# A nanobody against a PcfJ domain-containing protein

The starting design is a nanobody of 113 residues, modelled against a strand, a loop and a helix on its target. That target is a PcfJ domain-containing protein from Vagococcus, and the sequence used may be just one domain of it. All structures and all gains or losses in binding are computed predictions, and none has been checked by measurement.

Target sequence: MLFPKDLQKAHDKAVDTINQLERELKRQTYEKRLSQIKKYDKEIDEFVFLVPKDLQEIVDEGNKLRHCVGNQNHLDRHAKGQTTIVFIRQKDKPNKPYFTMEYANQHVVQIQGKRNREEVPTNISQAVIQWEKYIKKIS

Starting nanobody: QVQLQESGGGLVQPGGSLRLSCAASGTTVGLRQMGWYRQAPGKERELVASISYDGGIKYAESVEGRFTISRDNVKNTLYLQMNSLKPEDTAMYYCRDPIRNSWGQGTQVTVSS

Predicted starting complex, target first:
């Protein structure tokens, strides 16, 4: 005699175990990526440049700023090393998203603010130029 | 060292068209975010259109559907096709590399009957 609730409980546990294993593998893979890019963290002028500590921070950045850099395509490229997403935040508000930068092919290629429409302020551009000089020094 | 030179402005009647060009040197248009901005007399500069390095395009609401940003990577040139021009489009138009914080000198667009 089969007990349908026992079969369902076993199935649900197996699915949950598989999901936990998948999350852990993604975390371990990103830890290697993070160790390679953590040196990109830098304080310049009134800003801090921060690499994502985990992939969820990229999603959170995109949600807070309502820009496309936080979408799955950019997240996947960042995780694979095809681009590097860097947060630009005010030094006195380091947990508040402000601007998001992309670094690819040895160049800064994009700076985005809220809704992809915000003009890049001069002080942000100047700090990014200094950040590029710093990256050239440590490469 | 980035140099941006706009051209293609002029006087045009309402409903007319113009194509602006921005010849760039010292930066690679196809590898960087670029934008067109404008400034009407007595007003602040505003973003008109931007194109990201990967081809993503954004327009100001006032110009969407009438203006088209594009680029030619061989000529290293950014374009703004302006159709259905209105008197409120009258402004000095500027090309910008926001990463290097570089601006062109601008080209005047005047829409008047």
């Amino acid at each position: 005699m089969l007990f349908p609730k026992d079969l369902q409980k076993a199935h649900d546990k197996a699915v949950d175990t598989i999901n936990q294993l998948e999350r852990e593998l993604k975390r371990q893979t990103y830890e290697k990526r993070l160790s390679q890019i953590k040196k990109y963290d830098k304080e310049i002028d009134e800003f801090v440049f921060l690499v994502p500590k985990d992939l969820q921070e990229i999603v959170d950045e995109g949600n807070k700023l309502r820009h496309c850099v936080g979408n799955q395509n950019h997240l996947d490229r960042h995780a694979k090393g095809q681009t590097t997403i860097v947060f630009i935040r005010q030094k006195d508000k380091p947990n508040k998203p402000y601007f998001t930068m992309e670094y690819a092919n040895q160049h800064v290629v994009q700076i985005q603010g809220k809704r992809n429409r915000e003009e890049v302020p001069t002080n942000i551009s100047q700090a990014v130029i200094q950040w590029e000089k710093y990256i050239k020094k440590i490469s | 060292q980035v140099q941006l030179q706009e051209s293609g402005g002029g006087l045009v009647q309402p409903g007319g068209s113009l194509r602006l060009s921005c010849a760039a040197s010292g930066t690679t248009v196809g590898l960087r975010q670029m934008g067109w901005y404008r400034q009407a007399p007595g007003k602040e500069r505003e973003l008109v259109a931007s194109i990201s390095y990967d081809g993503g395009i954004k327009y100001a609401e006032s110009v969407e559907g009438r203006f088209t940003i594009s680029r030619d990577n061989v000529k290293n040139t950014l374009y703004l096709q302006m159709n259905s021009l209105k008197p409120e489009d009258t402004a000095m138009y500027y090309c910008r590399d926001p990463i290097r914080n570089s601006w062109g000198q601008g080209t005047q667009v005047t829409v008047s009957s």

Residues are numbered sequentially along each chain, without an antibody numbering scheme.

In CDR1, the binder's Q33 pairs backbone to backbone with target V109 on the strand, leans on Q110 and hydrogen bonds to the backbone of I111. Binder R32 hydrogen bonds to the backbone of target V108. From CDR2, Y53 rests against the same strand and hydrogen bonds to target R77 and E102.

The target's loop meets binder Y37, a framework residue lying against E119, and binder R96 of CDR3, which forms a salt bridge with E119 and a hydrogen bond to the backbone of V120. Further along CDR3, P98 touches target V120 and S125, and I99 nestles against target V108, V109 and I111. On the target's helix, binder R100 pairs with E132 and binder N101 lies over T122 and S125.

Each variant carries one or two swaps and is compared with the incumbent, the best design up to that point.

## Facing the target's loop

What does Y59N do in CDR2? It is predicted to be advantageous. The tyrosine only grazes target R117, and the smaller asparagine has no consistent contact in this model, so the contacts do not explain the gain. The variant becomes the incumbent, and N59 is carried forward.

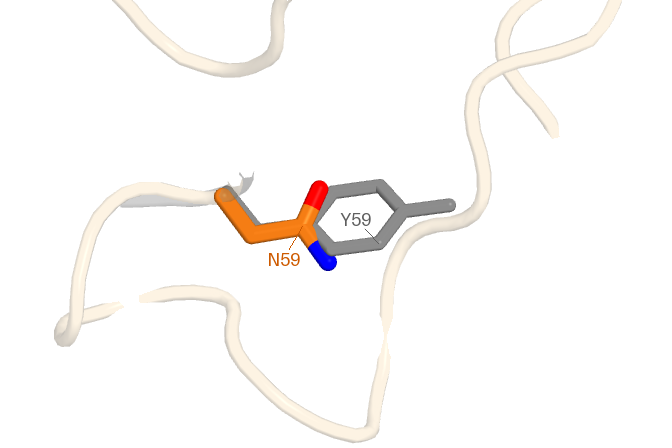
Y59N, with no target residue near enough to draw; close-ups show the old side chain in gray, the new one in orange and target residues in blue. Each close-up shows one of several predicted models, with close polar atoms joined by dashes; a bond that most other predictions lack is treated as absent in the text.

How does R96K, which keeps a positive charge in CDR3, compare? It scores below the incumbent. In the incumbent's model, the arginine lies against target V120 and hydrogen bonds to its backbone. Lysine trades these for a salt bridge with target E119, while binder L47 loses touch with target R117 and binder N101 with target T122. Charge alone appears insufficient, perhaps because lysine lacks arginine's broad, flat hydrogen-bonding end. R96 stays.

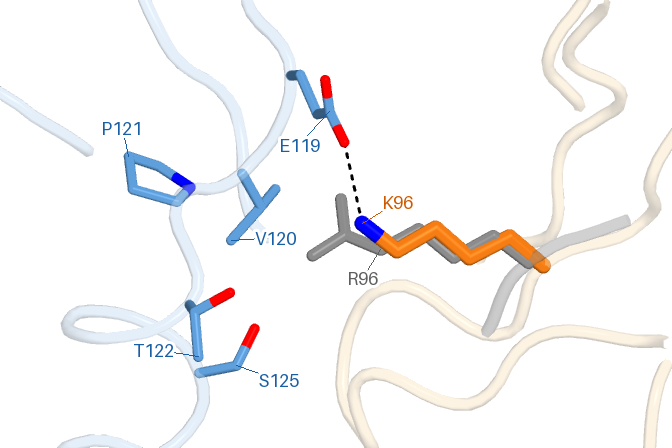
R96K beside target E119, V120, P121, T122 and S125.

## CDR3 and CDR1 along the strand and helix

What happens with I99R in CDR3? The variant is expected to be a much weaker binder. Isoleucine fits against the hydrophobic target residues V108, V109 and I111, whereas with arginine the nanobody cannot be placed reliably. A long, charged side chain is probably a poor match for this greasy patch, and I99 is kept.

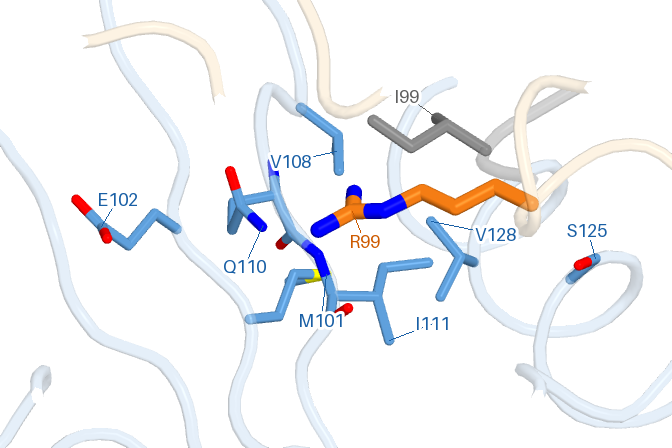
I99R, overlaid on the earlier design's pose, near target V108, Q110 and I111.

And if R32N in CDR1 is combined with R100Y in CDR3? Together they are predicted to be severely damaging. In the incumbent, R32 only brushes target H107, V108 and V109, while R100 forms a salt bridge with target E132. The variant has no dependable binding pose. Tyrosine cannot supply the positive charge for that bridge, which is a plausible cause, but the effects of the two swaps cannot be separated. Neither is kept.

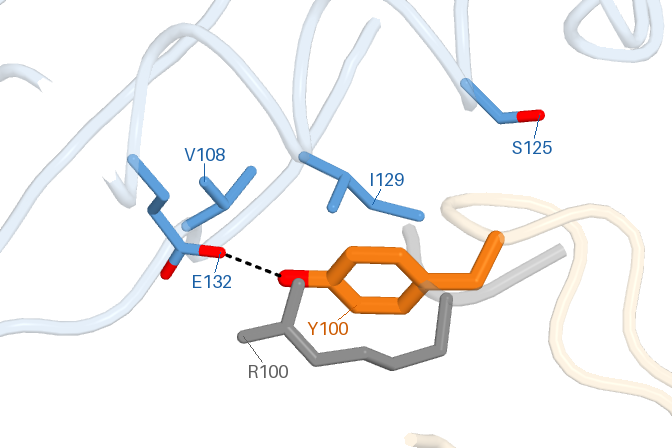
R100Y with target V108, S125, I129 and E132.

What of R32H in CDR1 together with N101D in CDR3? This pair scores above the incumbent. Histidine settles against target V109, which the arginine only skimmed. Aspartate keeps asparagine's contacts with target T122 and S125 and adds a hydrogen bond to Q126, as suits a good acceptor beside a glutamine amide. Nearby, binder R96 gains a hydrogen bond to target S125, and binder I99 shifts from target V109 toward Q110. Either swap or both could be responsible, and both pass into the new incumbent.

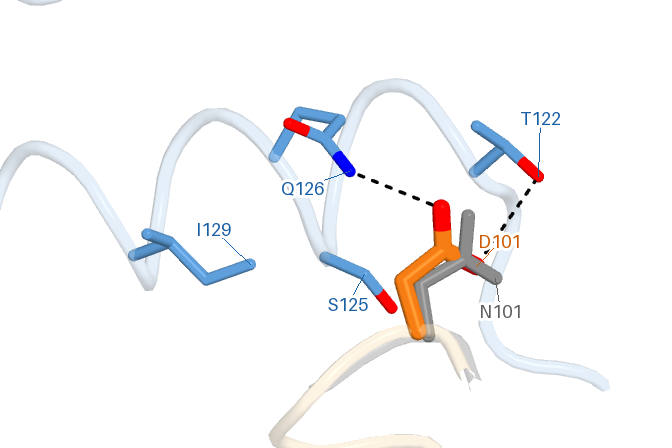
N101D beside target T122, S125, Q126 and I129.

Where does I99G leave the design? It scores far below the incumbent. The isoleucine now lies against target V108, Q110 and I111, and with glycine no trustworthy pose emerges. Glycine offers no side chain to cover that surface and may also loosen CDR3. The swap is dropped.

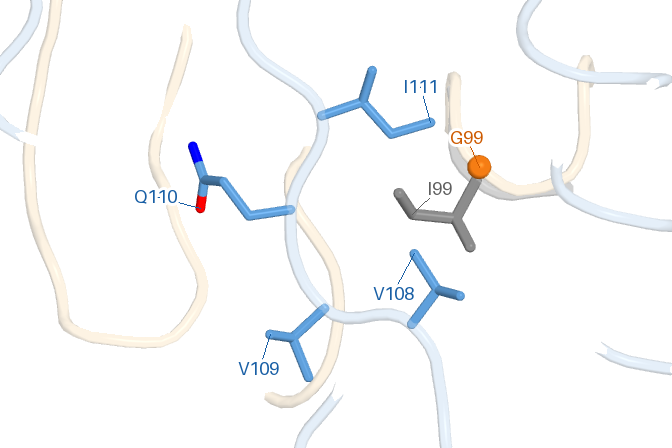
I99G, overlaid on the earlier design's pose, with target V108, V109, Q110 and I111.

How does the binder respond to R96T? The swap is predicted to be highly damaging. Arginine hydrogen bonds to the backbone of target V120 and to S125, while the threonine variant has no well-defined placement. Threonine can form hydrogen bonds too, but it is probably too short to reach these partners. The arginine remains.

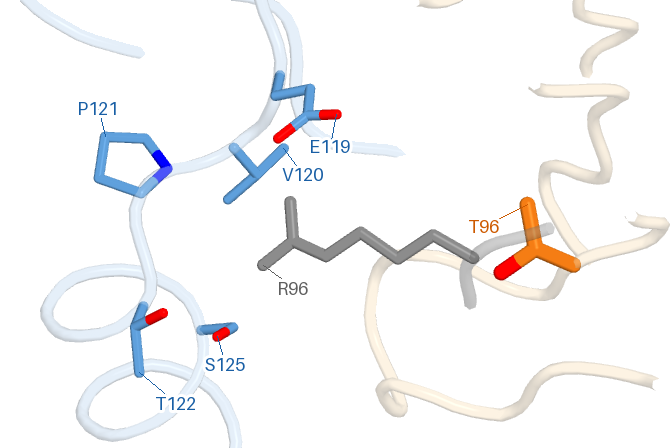
R96T near target E119, V120, T122 and S125.

What does I99S bring? A much weaker binder is expected. Isoleucine's contacts with target V108, Q110 and I111 give way to a complex too uncertain to interpret. Arginine, glycine and serine differ greatly in size and charge, yet all fare badly, which suggests that the missing ingredient is a hydrophobic side chain shaped to the strand. I99 stays.

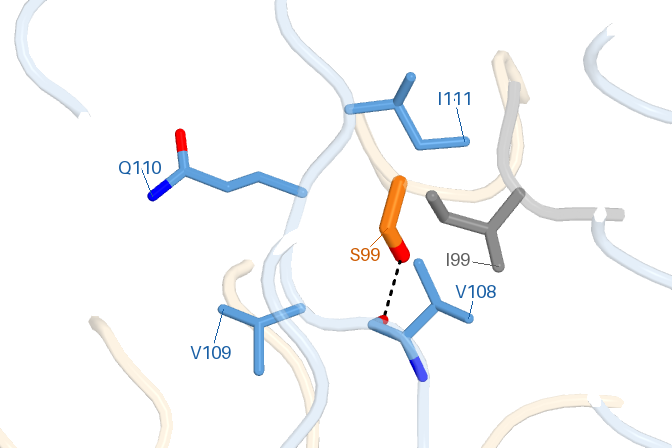
I99S with target V108, V109, Q110 and I111.

What follows from D101S, also in CDR3? The variant falls far below the incumbent in predicted binding. Aspartate sits against target T122 and S125 and hydrogen bonds to Q126. Serine makes only glancing contact with the first two and loses the bond, and binder R96 loses its hydrogen bond to target S125. Since asparagine also covered this part of the helix, reach may matter along with charge. D101 is retained.

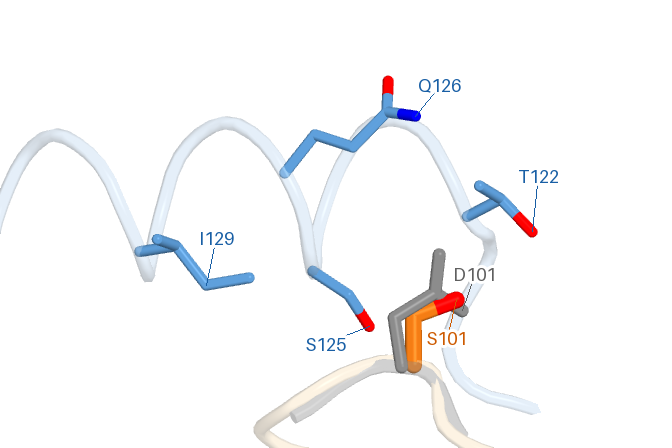
D101S beside target T122, S125, Q126 and I129.

## CDR2 and its neighbours

What is the effect of Y53F, which removes a hydroxyl from CDR2? It is predicted to be damaging. Tyrosine hydrogen bonds to target R77 and E102, rests against E102, V109 and Q110, and makes a backbone hydrogen bond to Q110. Phenylalanine keeps only the V109 contact. The hydroxyl, able both to donate and to accept hydrogen bonds, seems to anchor the ring in place. Y53 stays.

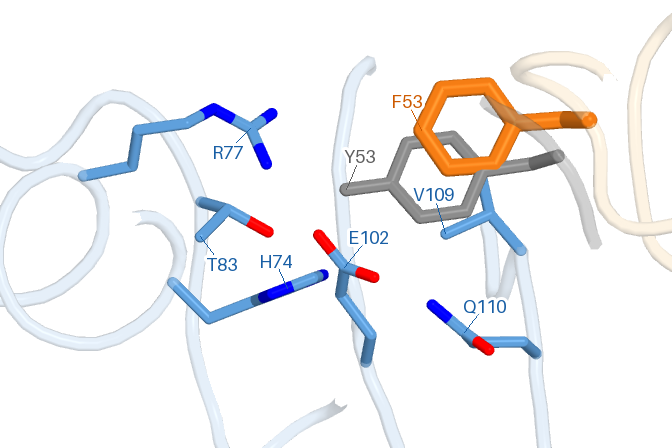
Y53F among target R77, E102, V109 and Q110.

How do Y53A in CDR2 and P98F in CDR3 fare together? The variant is expected to be a far weaker binder. Of tyrosine's partners, alanine retains only target V109. F98 keeps proline's contact with target V120 and its backbone hydrogen bond to S125, and also reaches E119. Along the strand, binder H32 leaves target V109, binder Q33 loses its backbone pairing with V109, and binder I99 leaves target Q110. The hold on the strand appears to loosen, though neither swap can be blamed alone. Both are discarded.

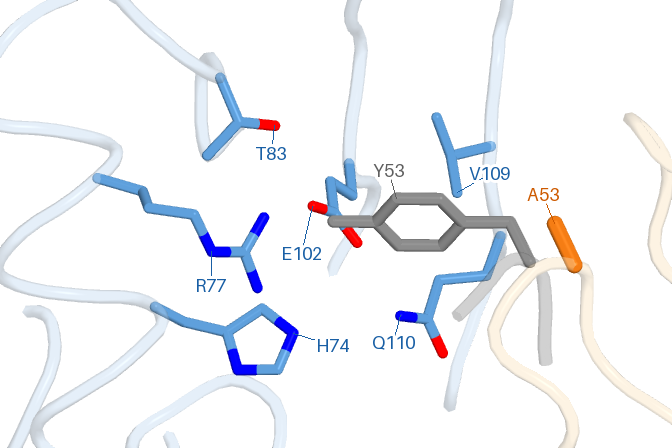
Y53A with target R77, E102, V109 and Q110.

What about K58V in CDR2? It is predicted to be tolerated, scoring about level with the incumbent. Lysine just skims target R115, while valine lies against target N116 and R117, and binder N59 gains a backbone hydrogen bond to R117. However, binder Y53 loses both its packing and its backbone bond with target Q110. Gains at the loop may be offset by losses at the strand, and the incumbent keeps K58.

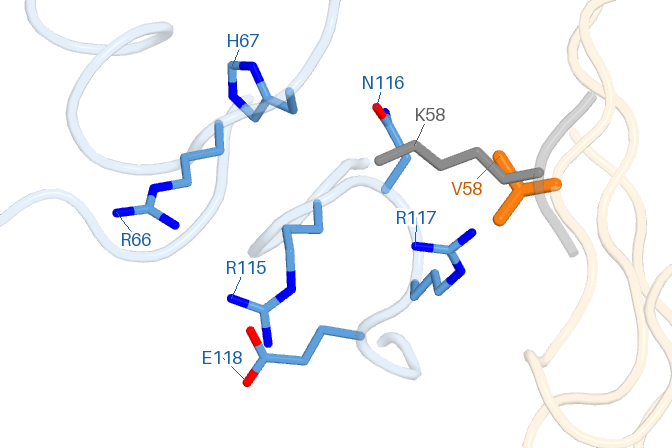
K58V beside target R115, N116 and R117.

What comes of L31E in CDR1? This variant is expected to be a stronger binder. Leucine and glutamate both make only faint contact with target H107 and V109, so the contacts offer no explanation. A charged side chain may simply suit the edge of the interface better than a greasy one. E31 is carried forward in the new incumbent.

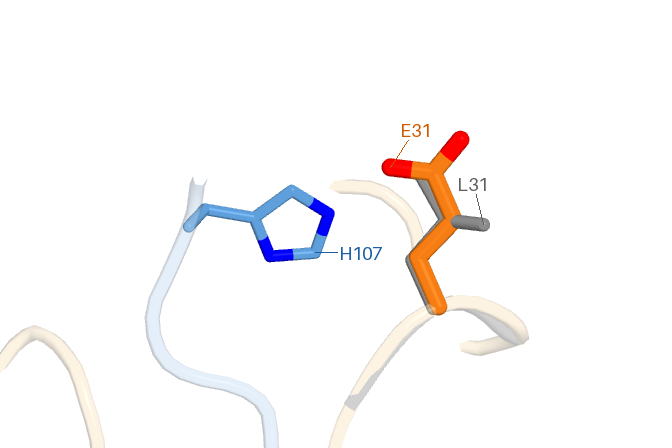
L31E near target H107.

How does CDR2 take Y53L and K58W at once? The pair scores below the incumbent. Leucine touches only target V109, giving up tyrosine's links to R77, E102 and Q110. Tryptophan lies against target N116 and R117, where lysine merely brushed R115 and N116. The outcome fits the loss seen with Y53F, although tryptophan's share is unknown. Neither swap is adopted.

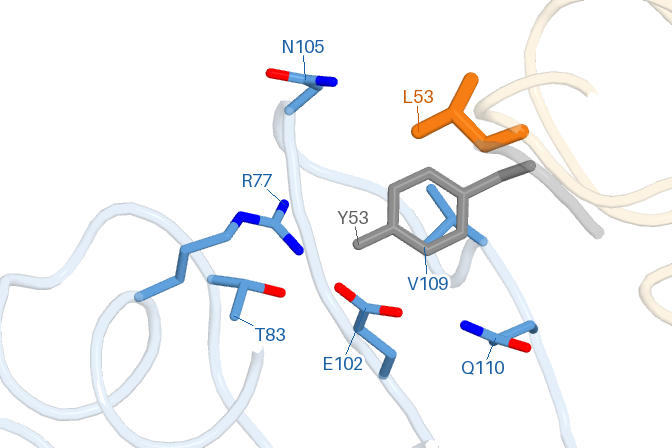
Y53L among target R77, E102, V109 and Q110.

## The base of CDR3

What does R96Y do? It is predicted to be strongly damaging. Tyrosine hydrogen bonds to the backbone of target V120 just as arginine does, and the only contact lost is between binder Y53 and target Q110. That hardly accounts for so large a drop, but it suggests that the V120 bond alone is insufficient and that arginine's charge and shape matter too. R96 is kept.

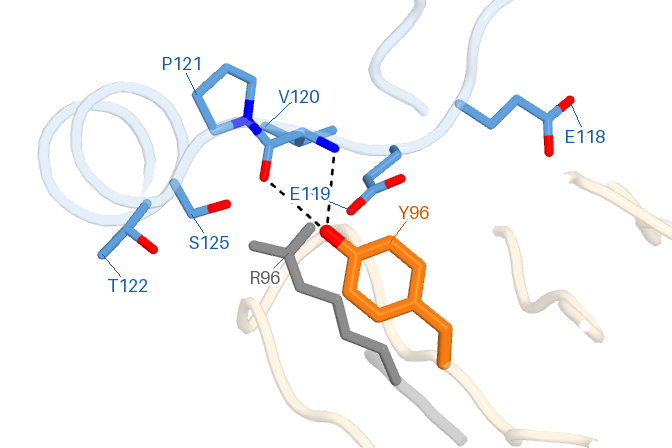
R96Y beside target E119, V120, P121 and S125.

And S52Y in CDR2 combined with R96V in CDR3? The variant scores far below the incumbent. Serine lightly touches target Q110, while the larger tyrosine lies against target Q112. Valine loses arginine's bond to the target's V120 backbone and finds no steady partner, and binder Y53 loses its packing and backbone bond with target Q110. The drop agrees with the other swaps at position 96, but S52Y may contribute. The incumbent stands.

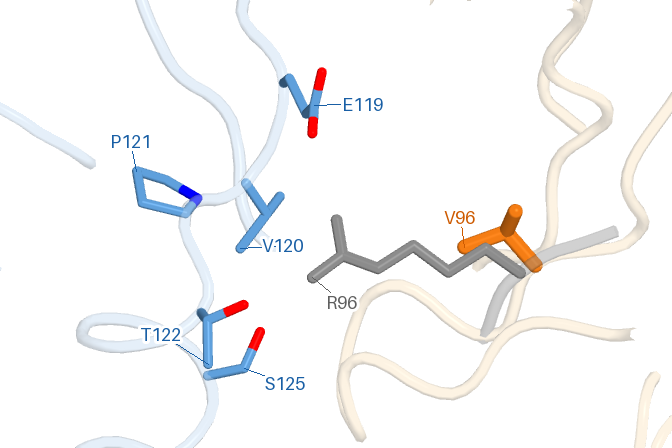
R96V with target E119, V120, T122 and S125.

## The whole interface

The best design carries L31E, R32H, Y59N and N101D. It is expected to be a much stronger binder than the starting nanobody, although its modelled interface is only moderately certain. In this model, binder N59 makes a backbone hydrogen bond to target R117.

Final nanobody: QVQLQESGGGLVQPGGSLRLSCAASGTTVGEHQMGWYRQAPGKERELVASISYDGGIKNAESVEGRFTISRDNVKNTLYLQMNSLKPEDTAMYYCRDPIRDSWGQGTQVTVSS

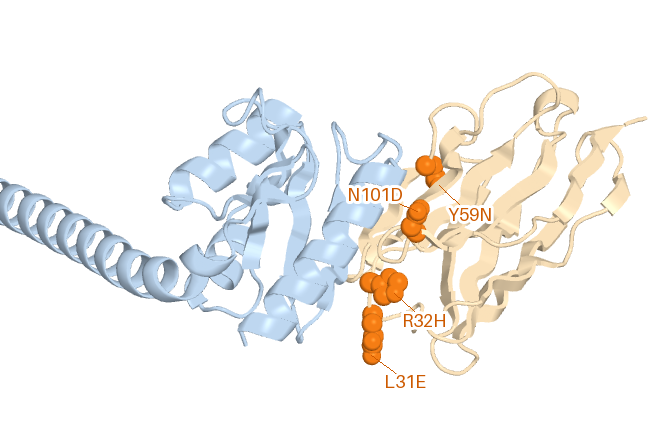
The final complex, with the target in pale blue, the binder in pale orange and the side chains that differ from the start as orange spheres.

Along the target's strand, the predictions favor a hydrophobic isoleucine at binder position 99, against V108, Q110 and I111, and a tyrosine at 53 whose hydroxyl reaches target R77 and E102. Binder Q33 supplies backbone pairing throughout the successive incumbents' ancestry, from the start to the final model, though it is never swapped. At the target's loop, they favor arginine at binder position 96, with its combination of length, charge and hydrogen bonding to the V120 backbone.

On the target's helix, they favor aspartate at binder position 101, reaching Q126. Binder R100 opposite target E132, H32 against target V109 and P98 against target V120 belong to the preferred design, but each is changed only alongside another swap. At the margins, the polar binder residues E31 and N59 are favored for reasons the contacts leave unclear, and position 58 accepts valine.

The predictions argue against a small or charged residue at binder position 99, any tested replacement of R96, removing the hydroxyl of Y53, and shortening D101 to serine. They also discourage adding contacts with the target's loop at the cost of the hold on its strand.